# Fitting an antibody to a Roadblock/LC7 protein

How can an antibody grip a surface where oily side chains lie among amides and charges of both signs? Covering the hydrocarbon releases water, but any polar group buried along with it needs a new partner. That is the problem at this largely helical site on a Roadblock/LC7 domain-containing protein from a Candidatus Lokiarchaeota archaeon.

Target sequence: MTDIEGIYIINNSGELIFQQENVDENSKSFDPNYLSNFFATLETIAHKIGEDEVRIMDLGENKFFLTKDKITNIEFILKCNKNVKSKKVFQALTNIVNIFIQIFTGNFNSPEKIKERLMTNFIEEIKEVMGESAYINYNLDFFKPG

Starting antibody variable domains: VH: EVKLLESGPGLVQPSQTLSLTCTVSGFELTLYQVSWVRQPPGKGLEWIAAIRLNGNKLYNSALKSRLSINRDTSKSQVFLKMNSLQTEDTAIYFCTRSIASLTLDYWGPGTMVTVSS VL: DIQMTQSPPSLSASLGDKVTITCQASQDLLFREAWYQQKPGKAPRQLIRYVEILDLGTPSRFSGSGSGRDFSFSISNVASEDIASYYCLQGRKTYTFGAGTKLEIK

Predicted structure:
């Protein structure tokens, strides 16, 4: 059982490439552009924790933890309820970043068939951190041409 | 720098209990799984146990009744106990880490355990 | 438990040869299969993860393929530094190594 409510991954162009919700939501996914804009706004107002690159935004009932991988510029965002301890969420975020980078390194531009298999494995590997999901949506456009 | 180092008794007698320690540095045990893998002389690799980043424990089913894995995260140590040793338990014992299930990315040099009367 | 049947147990090759090692699992692995190299007196080193994905630092002459229960590992253009034992690993349900393949140069 985890108090982590969702994870969102944003590519280097600011587009949502992965969404997982652990809590039940009404019928269907949000518009990816709406989510991308929402998280871009959160990044501008979130504040850093110490000297690391993790940023936090507290919205009352929910907290968002945001970090960006220095090499890929891919951004990782965890949504959690207000009562969760920040250290637990930071550890979960760090684990998910490491799992994602370890699985996809060398294959961000591989054929769609390969990336699909890697995404399936990513989803399975993060279950220990996230638990079972209520909803998952993703695309495989990890990078946009310059 | 990521390092793992096994330590143990070297020579033990049949029916005794083996106690091994894996001392790690360069990473936190709450962020990585640690596994024990053994290799009898001249033979192949056998995975025997793991402790996950959240503390959950996994055991090789053929050995499970004789095994116990534990850790002390504050000391960066993982412990393996194996009861009722037999000569067939003679092997080099390695500890290794992973974060994803197939990425045993760093290994210790191994420690030799000889079970002999 | 998932059994891994690796063959052959040993290989002799000339420099520049292509060699192939196979593993058969008793159950579908859902891509959770890897390959390890172990040189004498050393700890194993992972070469390939998730059937066909080369780890960082693995030369491109190494390759993996397969699906379901049947997997293969190949070295093209065998070099003297490739003298080692090679093991497949399943990671779907705990872990099982194959019995290993010892590669020697003629």
């Amino acid at each position: 059982m985890t108090d982590i409510e969702g994870i969102y991954i944003i590519n280097n162009s600011g587009e949502l490439i992965f969404q997982q919700e652990n809590v039940d939501e009404n019928s269907k996914s949000f518009d990816p552009n709406y989510l991308s804009n929402f998280f871009a706004t959160l990044e501008t107002i979130a504040h850093k924790i110490g000297e690391d690159e993790v940023r936090i935004m507290d919205l009352g009932e929910n907290k968002f933890f945001l970090t960006k991988d220095k090499i890929t510029n891919i951004e990782f965002i965890l949504k959690c309820n207000k009562n969760v301890k920040s250290k637990k969420v930071f550890q979960a975020l760090t684990n998910i970043v490491n799992i994602f980078i370890q699985i996809f390194t060398g294959n961000f531009n591989s054929p769609e068939k390969i990336k699909e298999r890697l995404m399936t494995n990513f989803i399975e590997e993060i279950k220990e951190v996230m638990g079972e999901s209520a909803y998952i949506n993703y695309n495989l456009d990890f990078f946009k041409p310059g | 720098e990521v390092k793992l180092l096994e330590s143990g008794p070297g020579l033990v007698q049949p029916s005794q209990t083996l106690s091994l320690t894996c001392t790690v540095s360069g990473f936190e045990l709450t962020l990585y799984q640690v596994s024990w893998v053994r290799q009898p002389p001249g033979k192949g690799l056998e995975w025997i146990a793991a402790i996950r980043l959240n503390g959950n424990k996994l055991y090789n089913s053929a050995l499970k009744s004789r095994l116990s894995i534990n850790r002390d995260t504050s000391k960066s140590q993982v412990f393996l106990k194996m009861n009722s040793l037999q000569t067939e338990d003679t092997a080099i014992y390695f500890c290794t880490r992973s974060i994803a299930s197939l990425t045993l990315d760093y290994w210790g040099p191994g420690t030799m355990v000889t079970v002999s009367s | 438990d998932i059994q891994m049947t690796q063959s052959p147990p040993s290989l002799s090759a000339s420099l520049g040869d292509k060699v192939t090692i196979t593993c058969q699992a008793s159950q579908d692995l859902l891509f959770r299969e890897a390959w390890y190299q172990q040189k004498p007196g050393k700890a194993p080193r992972q070469l390939i993860r998730y059937v066909e994905i080369l780890d960082l630092g693995t030369p491109s002459r190494f390759s993996g393929s397969g699906s379901g229960r049947d997997f293969s590992f190949s070295i093209s253009n065998v070099a003297s530094e490739d003298i080692a034992s090679y093991y497949c690993l399943q990671g779907r349900k705990t872990y099982t190594f194959g019995a290993g393949t010892k590669l020697e140069i003629k």

Heavy-chain residues carry the prefix H:, light-chain residues L:, and target residues none. Numbering is sequential along each chain, not by an antibody scheme. The structures are computed, and each swap's effect is inferred from those predictions rather than measured. Every round starts from the best design so far and is compared with it.

## The first and second CDR loops

What happens with H:L31D, in CDR-H1? The swap is predicted to improve binding. H:Leu31 only grazes Gln91 and Asn95, whereas H:Asp31 hydrogen-bonds to Gln91. A carboxylate probably suits this amide-rich spot better than hydrocarbon does, and it is kept.

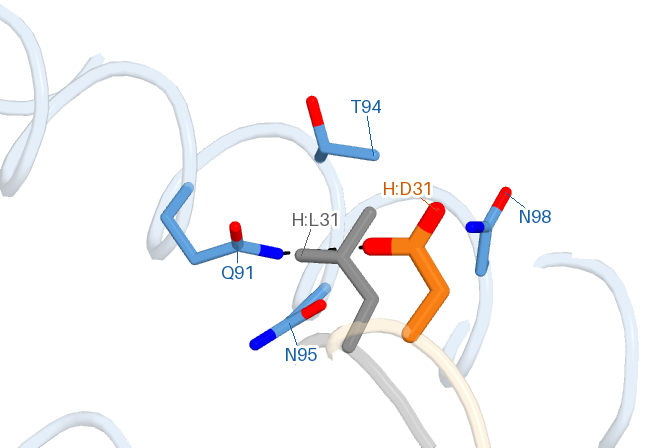
H:L31D near Gln91 and Asn95, with the old side chain gray, the new one orange and target residues blue. Here and below, any dashes link polar atoms that lie close in one sampled model; some don't hold up in repeat predictions, and the text doesn't count them.

How do H:L53Y in CDR-H2 and L:F31D in CDR-L1 fare together? The pair is computed to be favorable and carries forward. H:Tyr53 keeps the leucine's contact with Asn95, reaches Val129 and hydrogen-bonds to Glu128. L:Asp31 rests against Arg117 as the phenylalanine did, but adds a salt bridge. CDR-H3 also gains hydrogen bonds to Gln102. Both swaps add polar bonding to packing, and either could be responsible.

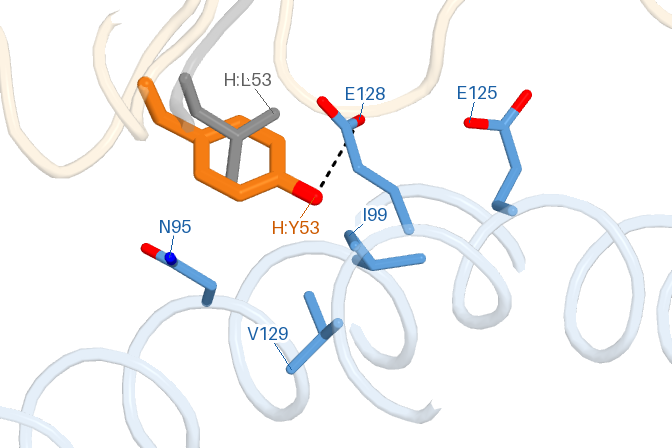
H:L53Y with Asn95, Glu128 and Val129.

What does L:V51K do in CDR-L2? It is predicted to impair binding severely. L:Val51 brushes Arg117, while the lysine finds no stable partner, and the distant bonds from H:Asp31 to Gln91 and H:Tyr53 to Glu128 disappear. A positive charge near Arg117 may unsettle the fit.

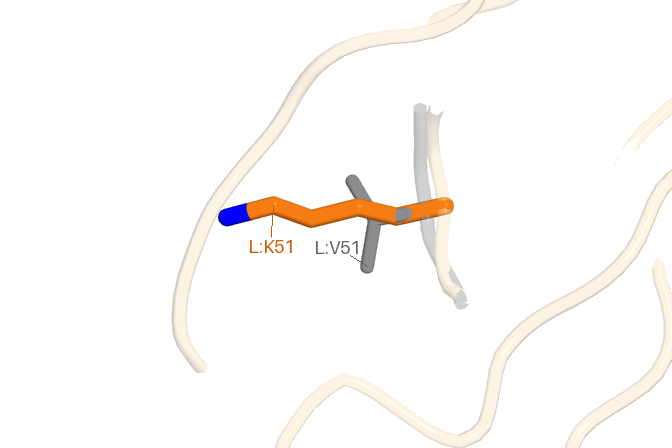
L:V51K, with the old binder overlaid on the new pose and no target residue close enough to draw.

## CDR-H3 and the flanking contacts

How does CDR-H3 respond to H:L102H? The swap is computed to be strongly unfavorable. H:Leu102 scarcely meets Glu125, and histidine makes no lasting contact. Yet the salt bridge from L:Arg32 to Glu125 and the H:Tyr53 bond to Glu128 are lost, so the leucine may support the shape of the binding surface.

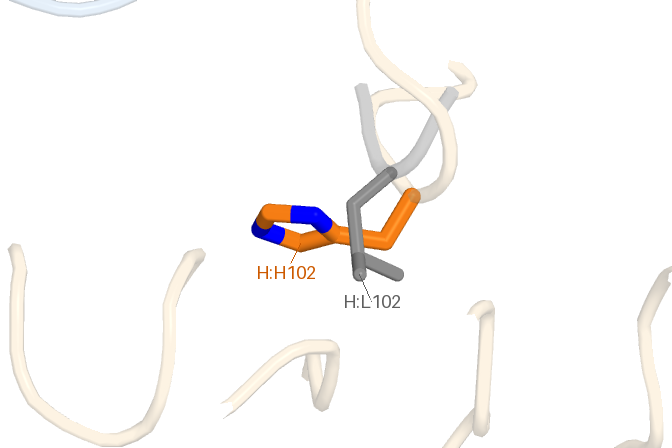
H:L102H, with no target residue near enough to show.

What follows from H:R52F with L:Y50A, in the second loop of each chain? A large impairment of binding is predicted. The swaps remove the charge that pairs with Glu128 and the ring that lies against Leu118 and Asn121. The variant cannot be placed reliably on the target, so its contacts and each swap's share remain unknown.

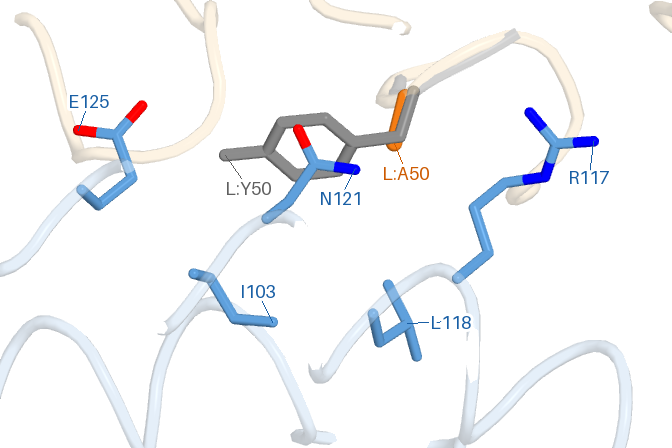
L:Y50A overlaid on the earlier design's pose, near Leu118 and Asn121.

And H:Y53A with L:L56K, in CDR-L2? This pair is computed to be highly unfavorable. Alanine gives up the tyrosine's contacts with Asn95, Val129 and Glu128, while L:56 has no consistent contact before or after. The missing ring is the likelier cause, though it is not tested alone.

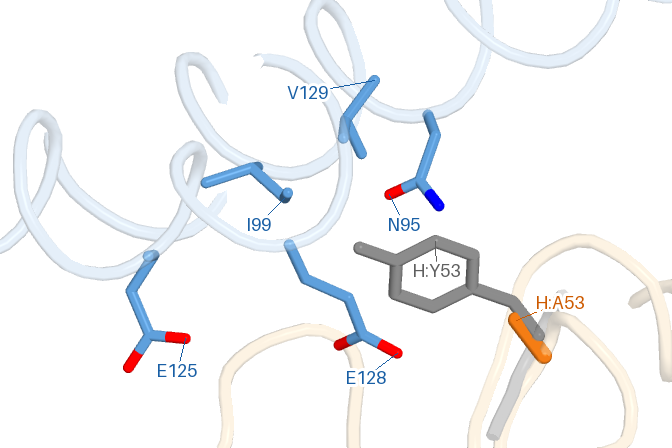
H:Y53A with Asn95, Glu128 and Val129.

Where do H:A100H in CDR-H3 and L:L56N lead? They are predicted to impair binding. H:Ala100 lies against Ile103 and Glu125, its backbone bonded to Gln102. Histidine retains only the Glu125 contact, and heavy-chain bonds to Gln91 and Glu128 vanish. L:Asn56 stays unengaged, so crowding at H:100 is a plausible explanation.

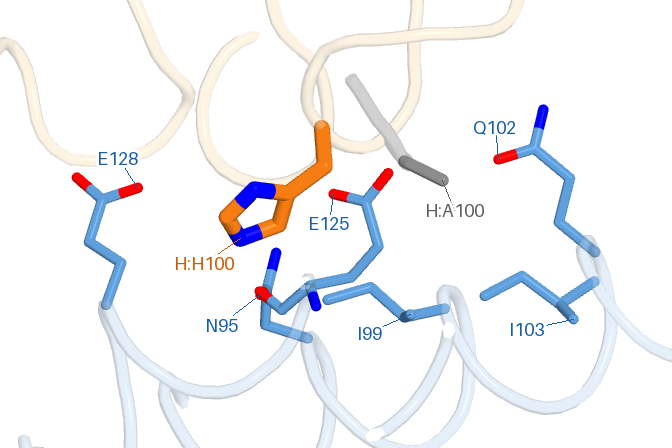
H:A100H with Gln102, Ile103 and Glu125.

What about H:Y53T with H:S101K, in CDR-H3? The computed effect is strongly unfavorable. Threonine just reaches Asn95, leaving Val129 and Glu128 behind. H:Lys101 keeps the backbone bond to Glu125 and trades serine's side-chain bond for packing. The larger visible loss is at H:53.

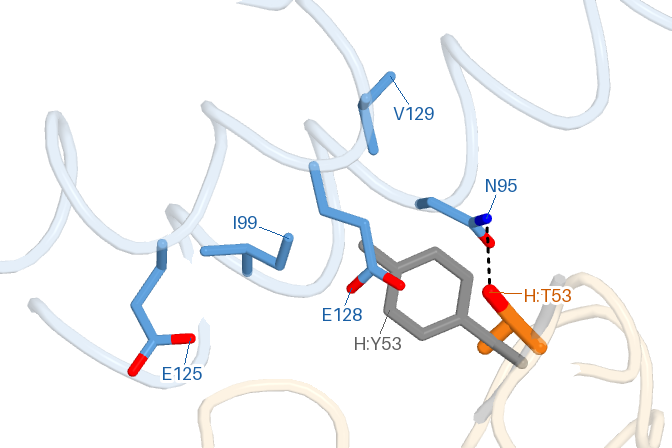
H:Y53T with Asn95, Glu128 and Val129.

## The light-chain framework and heavy-chain loops

What comes of the framework swap L:R49Y? Binding is predicted to be greatly impaired. Tyrosine, like arginine, hydrogen-bonds to the backbone of Ile103, and neighboring L:Tyr50 gains a bond to Glu125. However, the heavy chain loses bonds to Gln91 and Glu128. The local contacts do not explain so large a penalty.

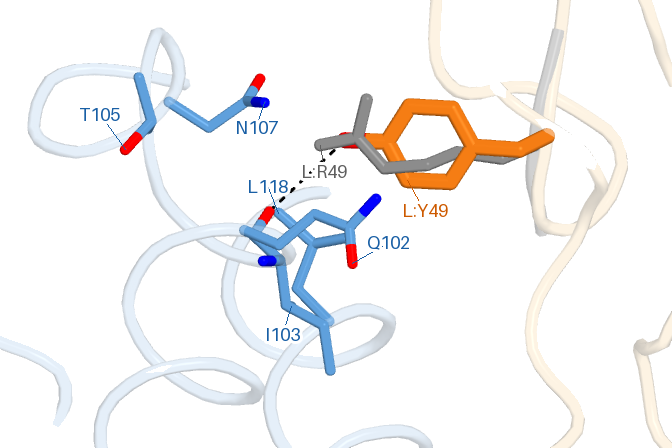
L:R49Y with Gln102, Ile103 and Thr105.

How do H:A100S and H:T103P in CDR-H3 fare with L:I53V in CDR-L2? Together they are computed to be unfavorable. H:Ser100 bonds to Glu125 but lets go of Gln102 and Ile103. Proline lacks threonine's hydroxyl and loses its bond to Gln102, while L:Val53 keeps Leu118 but not Ile114. A looser hold on Gln102 may matter, though no swap is isolated.

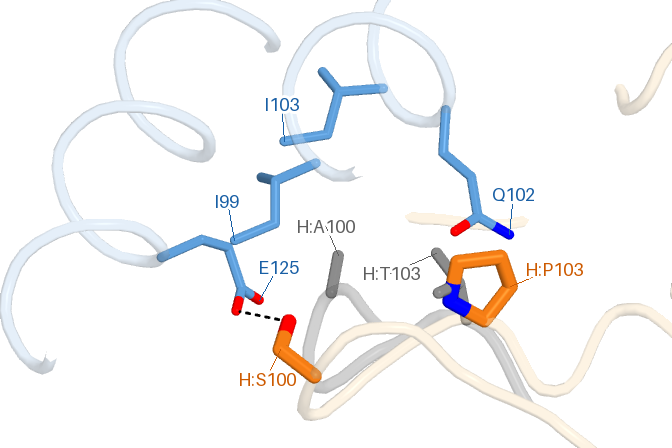
H:A100S and H:T103P with Gln102, Ile103 and Glu125.

What do H:Y53W and H:N54F make of CDR-H2? They are predicted to impair binding. Tryptophan packs against Asn95 and Ile99, and phenylalanine against Gln91 and Val129, but both positions lose their hydrogen bonds to Glu128. The added aromatic surface apparently does not repay the loss of that carboxylate's partners.

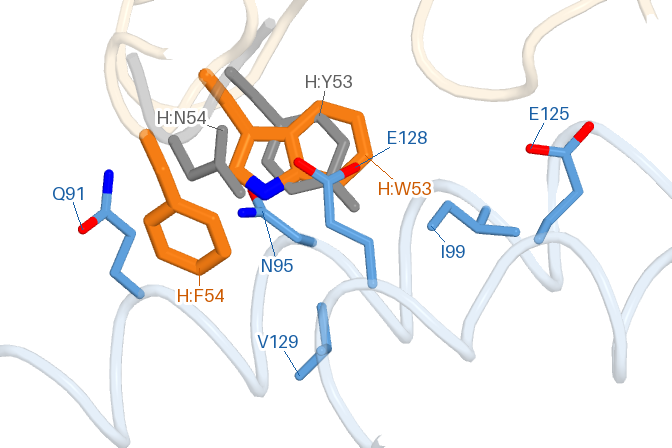
H:Y53W and H:N54F with Asn95, Ile99, Glu128 and Val129.

And H:I99V with H:S101K, both in CDR-H3? The pair is computed to be favorable and joins the best design so far. Valine preserves isoleucine's contacts with Asn98, Ile99 and Gln102, and lysine again holds Glu125 through its backbone and by packing. L:Tyr50 gains Ile103, while H:Thr103 loses its bond to Gln102. Lysine's charge may suit the acidic surroundings, but the contacts do not clearly explain the gain. Its presence here points to H:Y53T as the earlier liability.

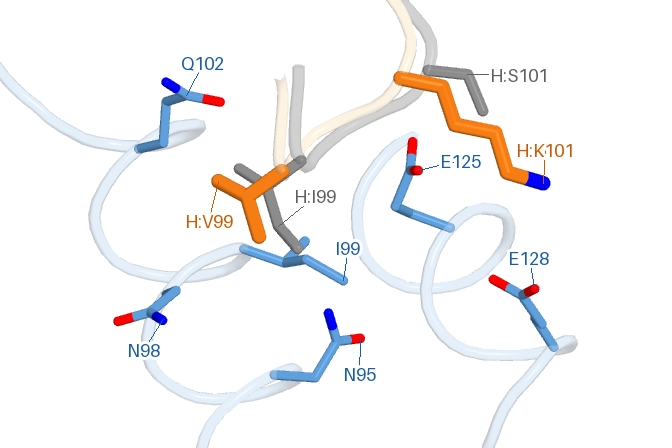
H:I99V and H:S101K with Asn98, Ile99, Gln102 and Glu125.

## The surface around Arg117 and Asn121

What is the effect of H:Y53L with L:D31Y? It is predicted to impair binding sharply. H:Tyr53, now lying against Gln91 and Asn95, gives way to a leucine that meets only Asn95. L:Tyr31 touches Arg117 but cannot form aspartate's salt bridge. This roughly reverses the second round and supports its reading, still without separating the positions.

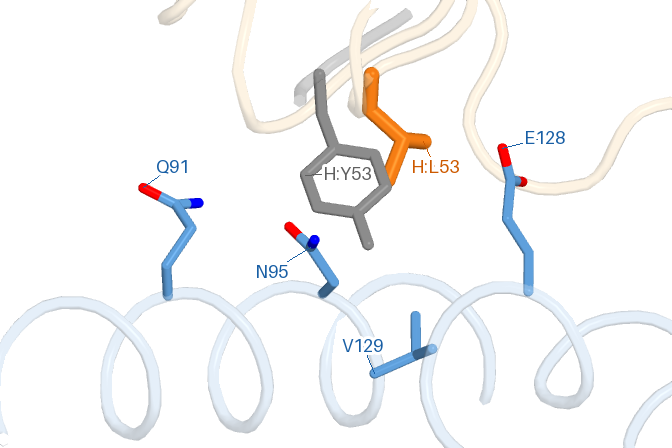
H:Y53L with Gln91 and Asn95.

What happens when H:A100N joins L:R32V in CDR-L1 and L:E52V in CDR-L2? The combination is computed to be very unfavorable. H:Asn100 exchanges Gln102 and Ile103 for Glu125. L:Val32 gives up arginine's contact with Glu124 and only skims Glu125. L:Val52 still touches Arg117 but loses the salt bridge and Ile114. Any of these losses could contribute.

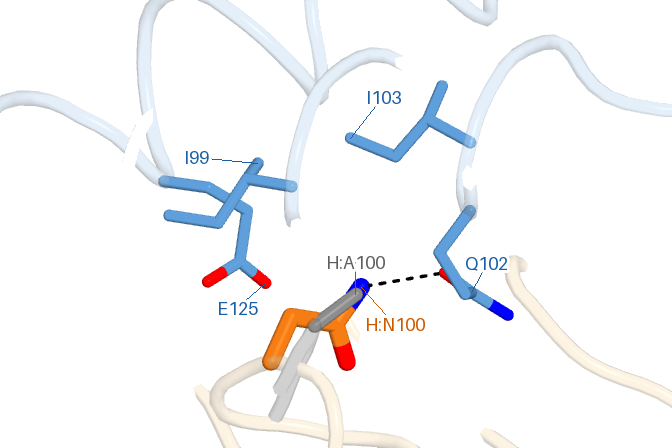
H:A100N with Gln102, Ile103 and Glu125.

How about H:Y53H, L:L30A in CDR-L1, and L:Y50T? A steep impairment of binding is predicted. H:His53 hydrogen-bonds to Asn95 in place of tyrosine's packing, and L:30 remains peripheral. L:Thr50 bonds to Asn121 and touches Arg117, but abandons Ile103 and Leu118. New hydrogen bonds seem a poor substitute for the tyrosines' broad coverage.

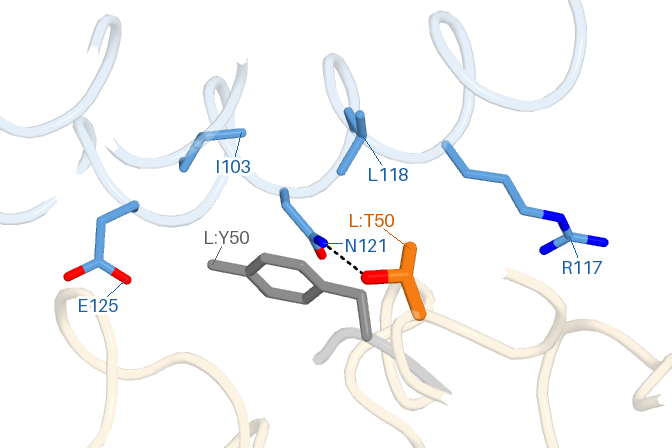
L:Y50T with Ile103, Arg117, Leu118 and Asn121.

What do H:Y32F in CDR-H1, L:L30K and L:I53V add up to? They are computed to be roughly neutral and are not kept. H:Phe32 packs more fully against Asn98, L:Lys30 loses leucine's faint contact with Asn121, and L:Val53 meets Leu118 as well as Ile114. The effects may be small or may cancel.

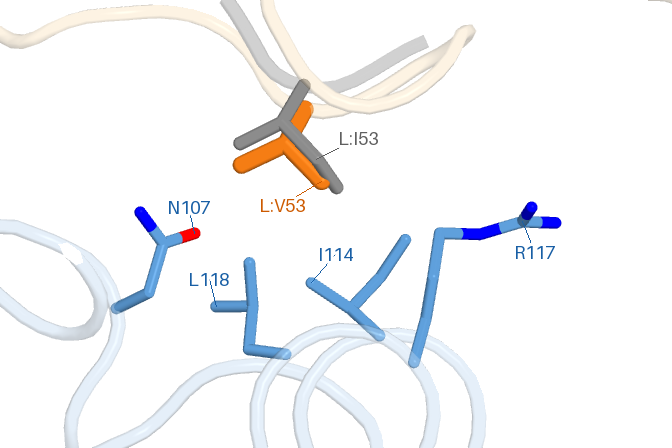
L:I53V with Ile114 and Leu118.

What results from L:L30K, L:R32K and L:V51I? They are predicted to improve binding and are retained. L:Lys32 hydrogen-bonds to Asn121, where arginine lay against Glu124. L:Lys30 and L:Ile51, like their predecessors, only graze Asn121 and Arg117 respectively. L:Tyr50 gains a backbone bond to Arg117 but leaves Ile103. The new bonds may explain the gain, although no single swap can claim it.

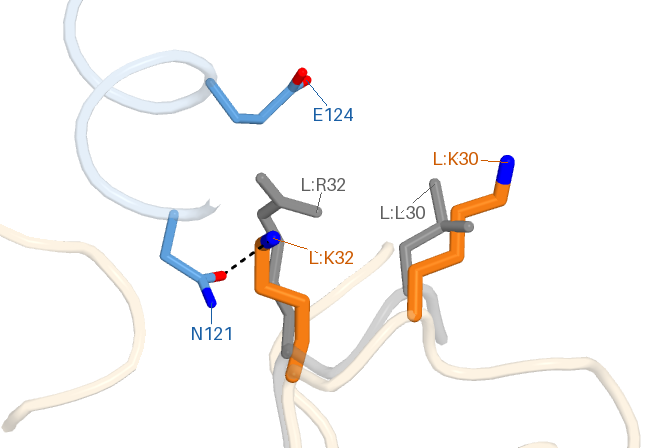
L:R32K and L:L30K with Asn121 and Glu124.

## The assembled interface

That round gives the best design overall, confidently modelled and predicted to bind far better than the start. It carries H:L31D, H:L53Y, H:I99V, H:S101K, L:L30K, L:F31D, L:R32K and L:V51I.

Final sequence: VH: EVKLLESGPGLVQPSQTLSLTCTVSGFELTDYQVSWVRQPPGKGLEWIAAIRYNGNKLYNSALKSRLSINRDTSKSQVFLKMNSLQTEDTAIYFCTRSVAKLTLDYWGPGTMVTVSS VL: DIQMTQSPPSLSASLGDKVTITCQASQDLKDKEAWYQQKPGKAPRQLIRYIEILDLGTPSRFSGSGSGRDFSFSISNVASEDIASYYCLQGRKTYTFGAGTKLEIK

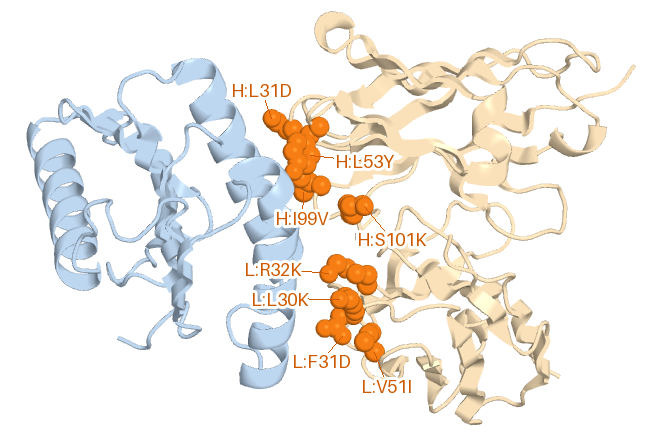
The whole final complex, with the target pale blue, the binder pale orange and side chains that differ from the start as orange spheres.

So what does this target want? On the heavy chain, the predictions favor aspartate at H:31 for Gln91, and tyrosine at H:53 to cover Asn95 and Val129. Glu128 takes polar partners in H:Arg52, H:Tyr53 and H:Asn54. In CDR-H3, they favor compact H:Val99 and H:Ala100 against Ile99, Gln102 and Ile103, with H:Lys101 beside Glu125.

On the light chain, they favor acids at L:31 and L:52 around Arg117, lysine at L:32 for Asn121, and L:Arg49 against the backbone near Ile103. The oily Ile114 and Leu118 patch suits L:Tyr50 and a branched hydrocarbon at L:53. Many of these preferences rest on combined swaps and are tentative.

The predictions most directly disfavor lysine at L:51, histidine at H:102 and tyrosine at L:49. They also argue against replacing H:Tyr53 or L:Tyr50, enlarging H:Ala100, or trading the partners of Arg117 and Glu128 for uncharged bulk.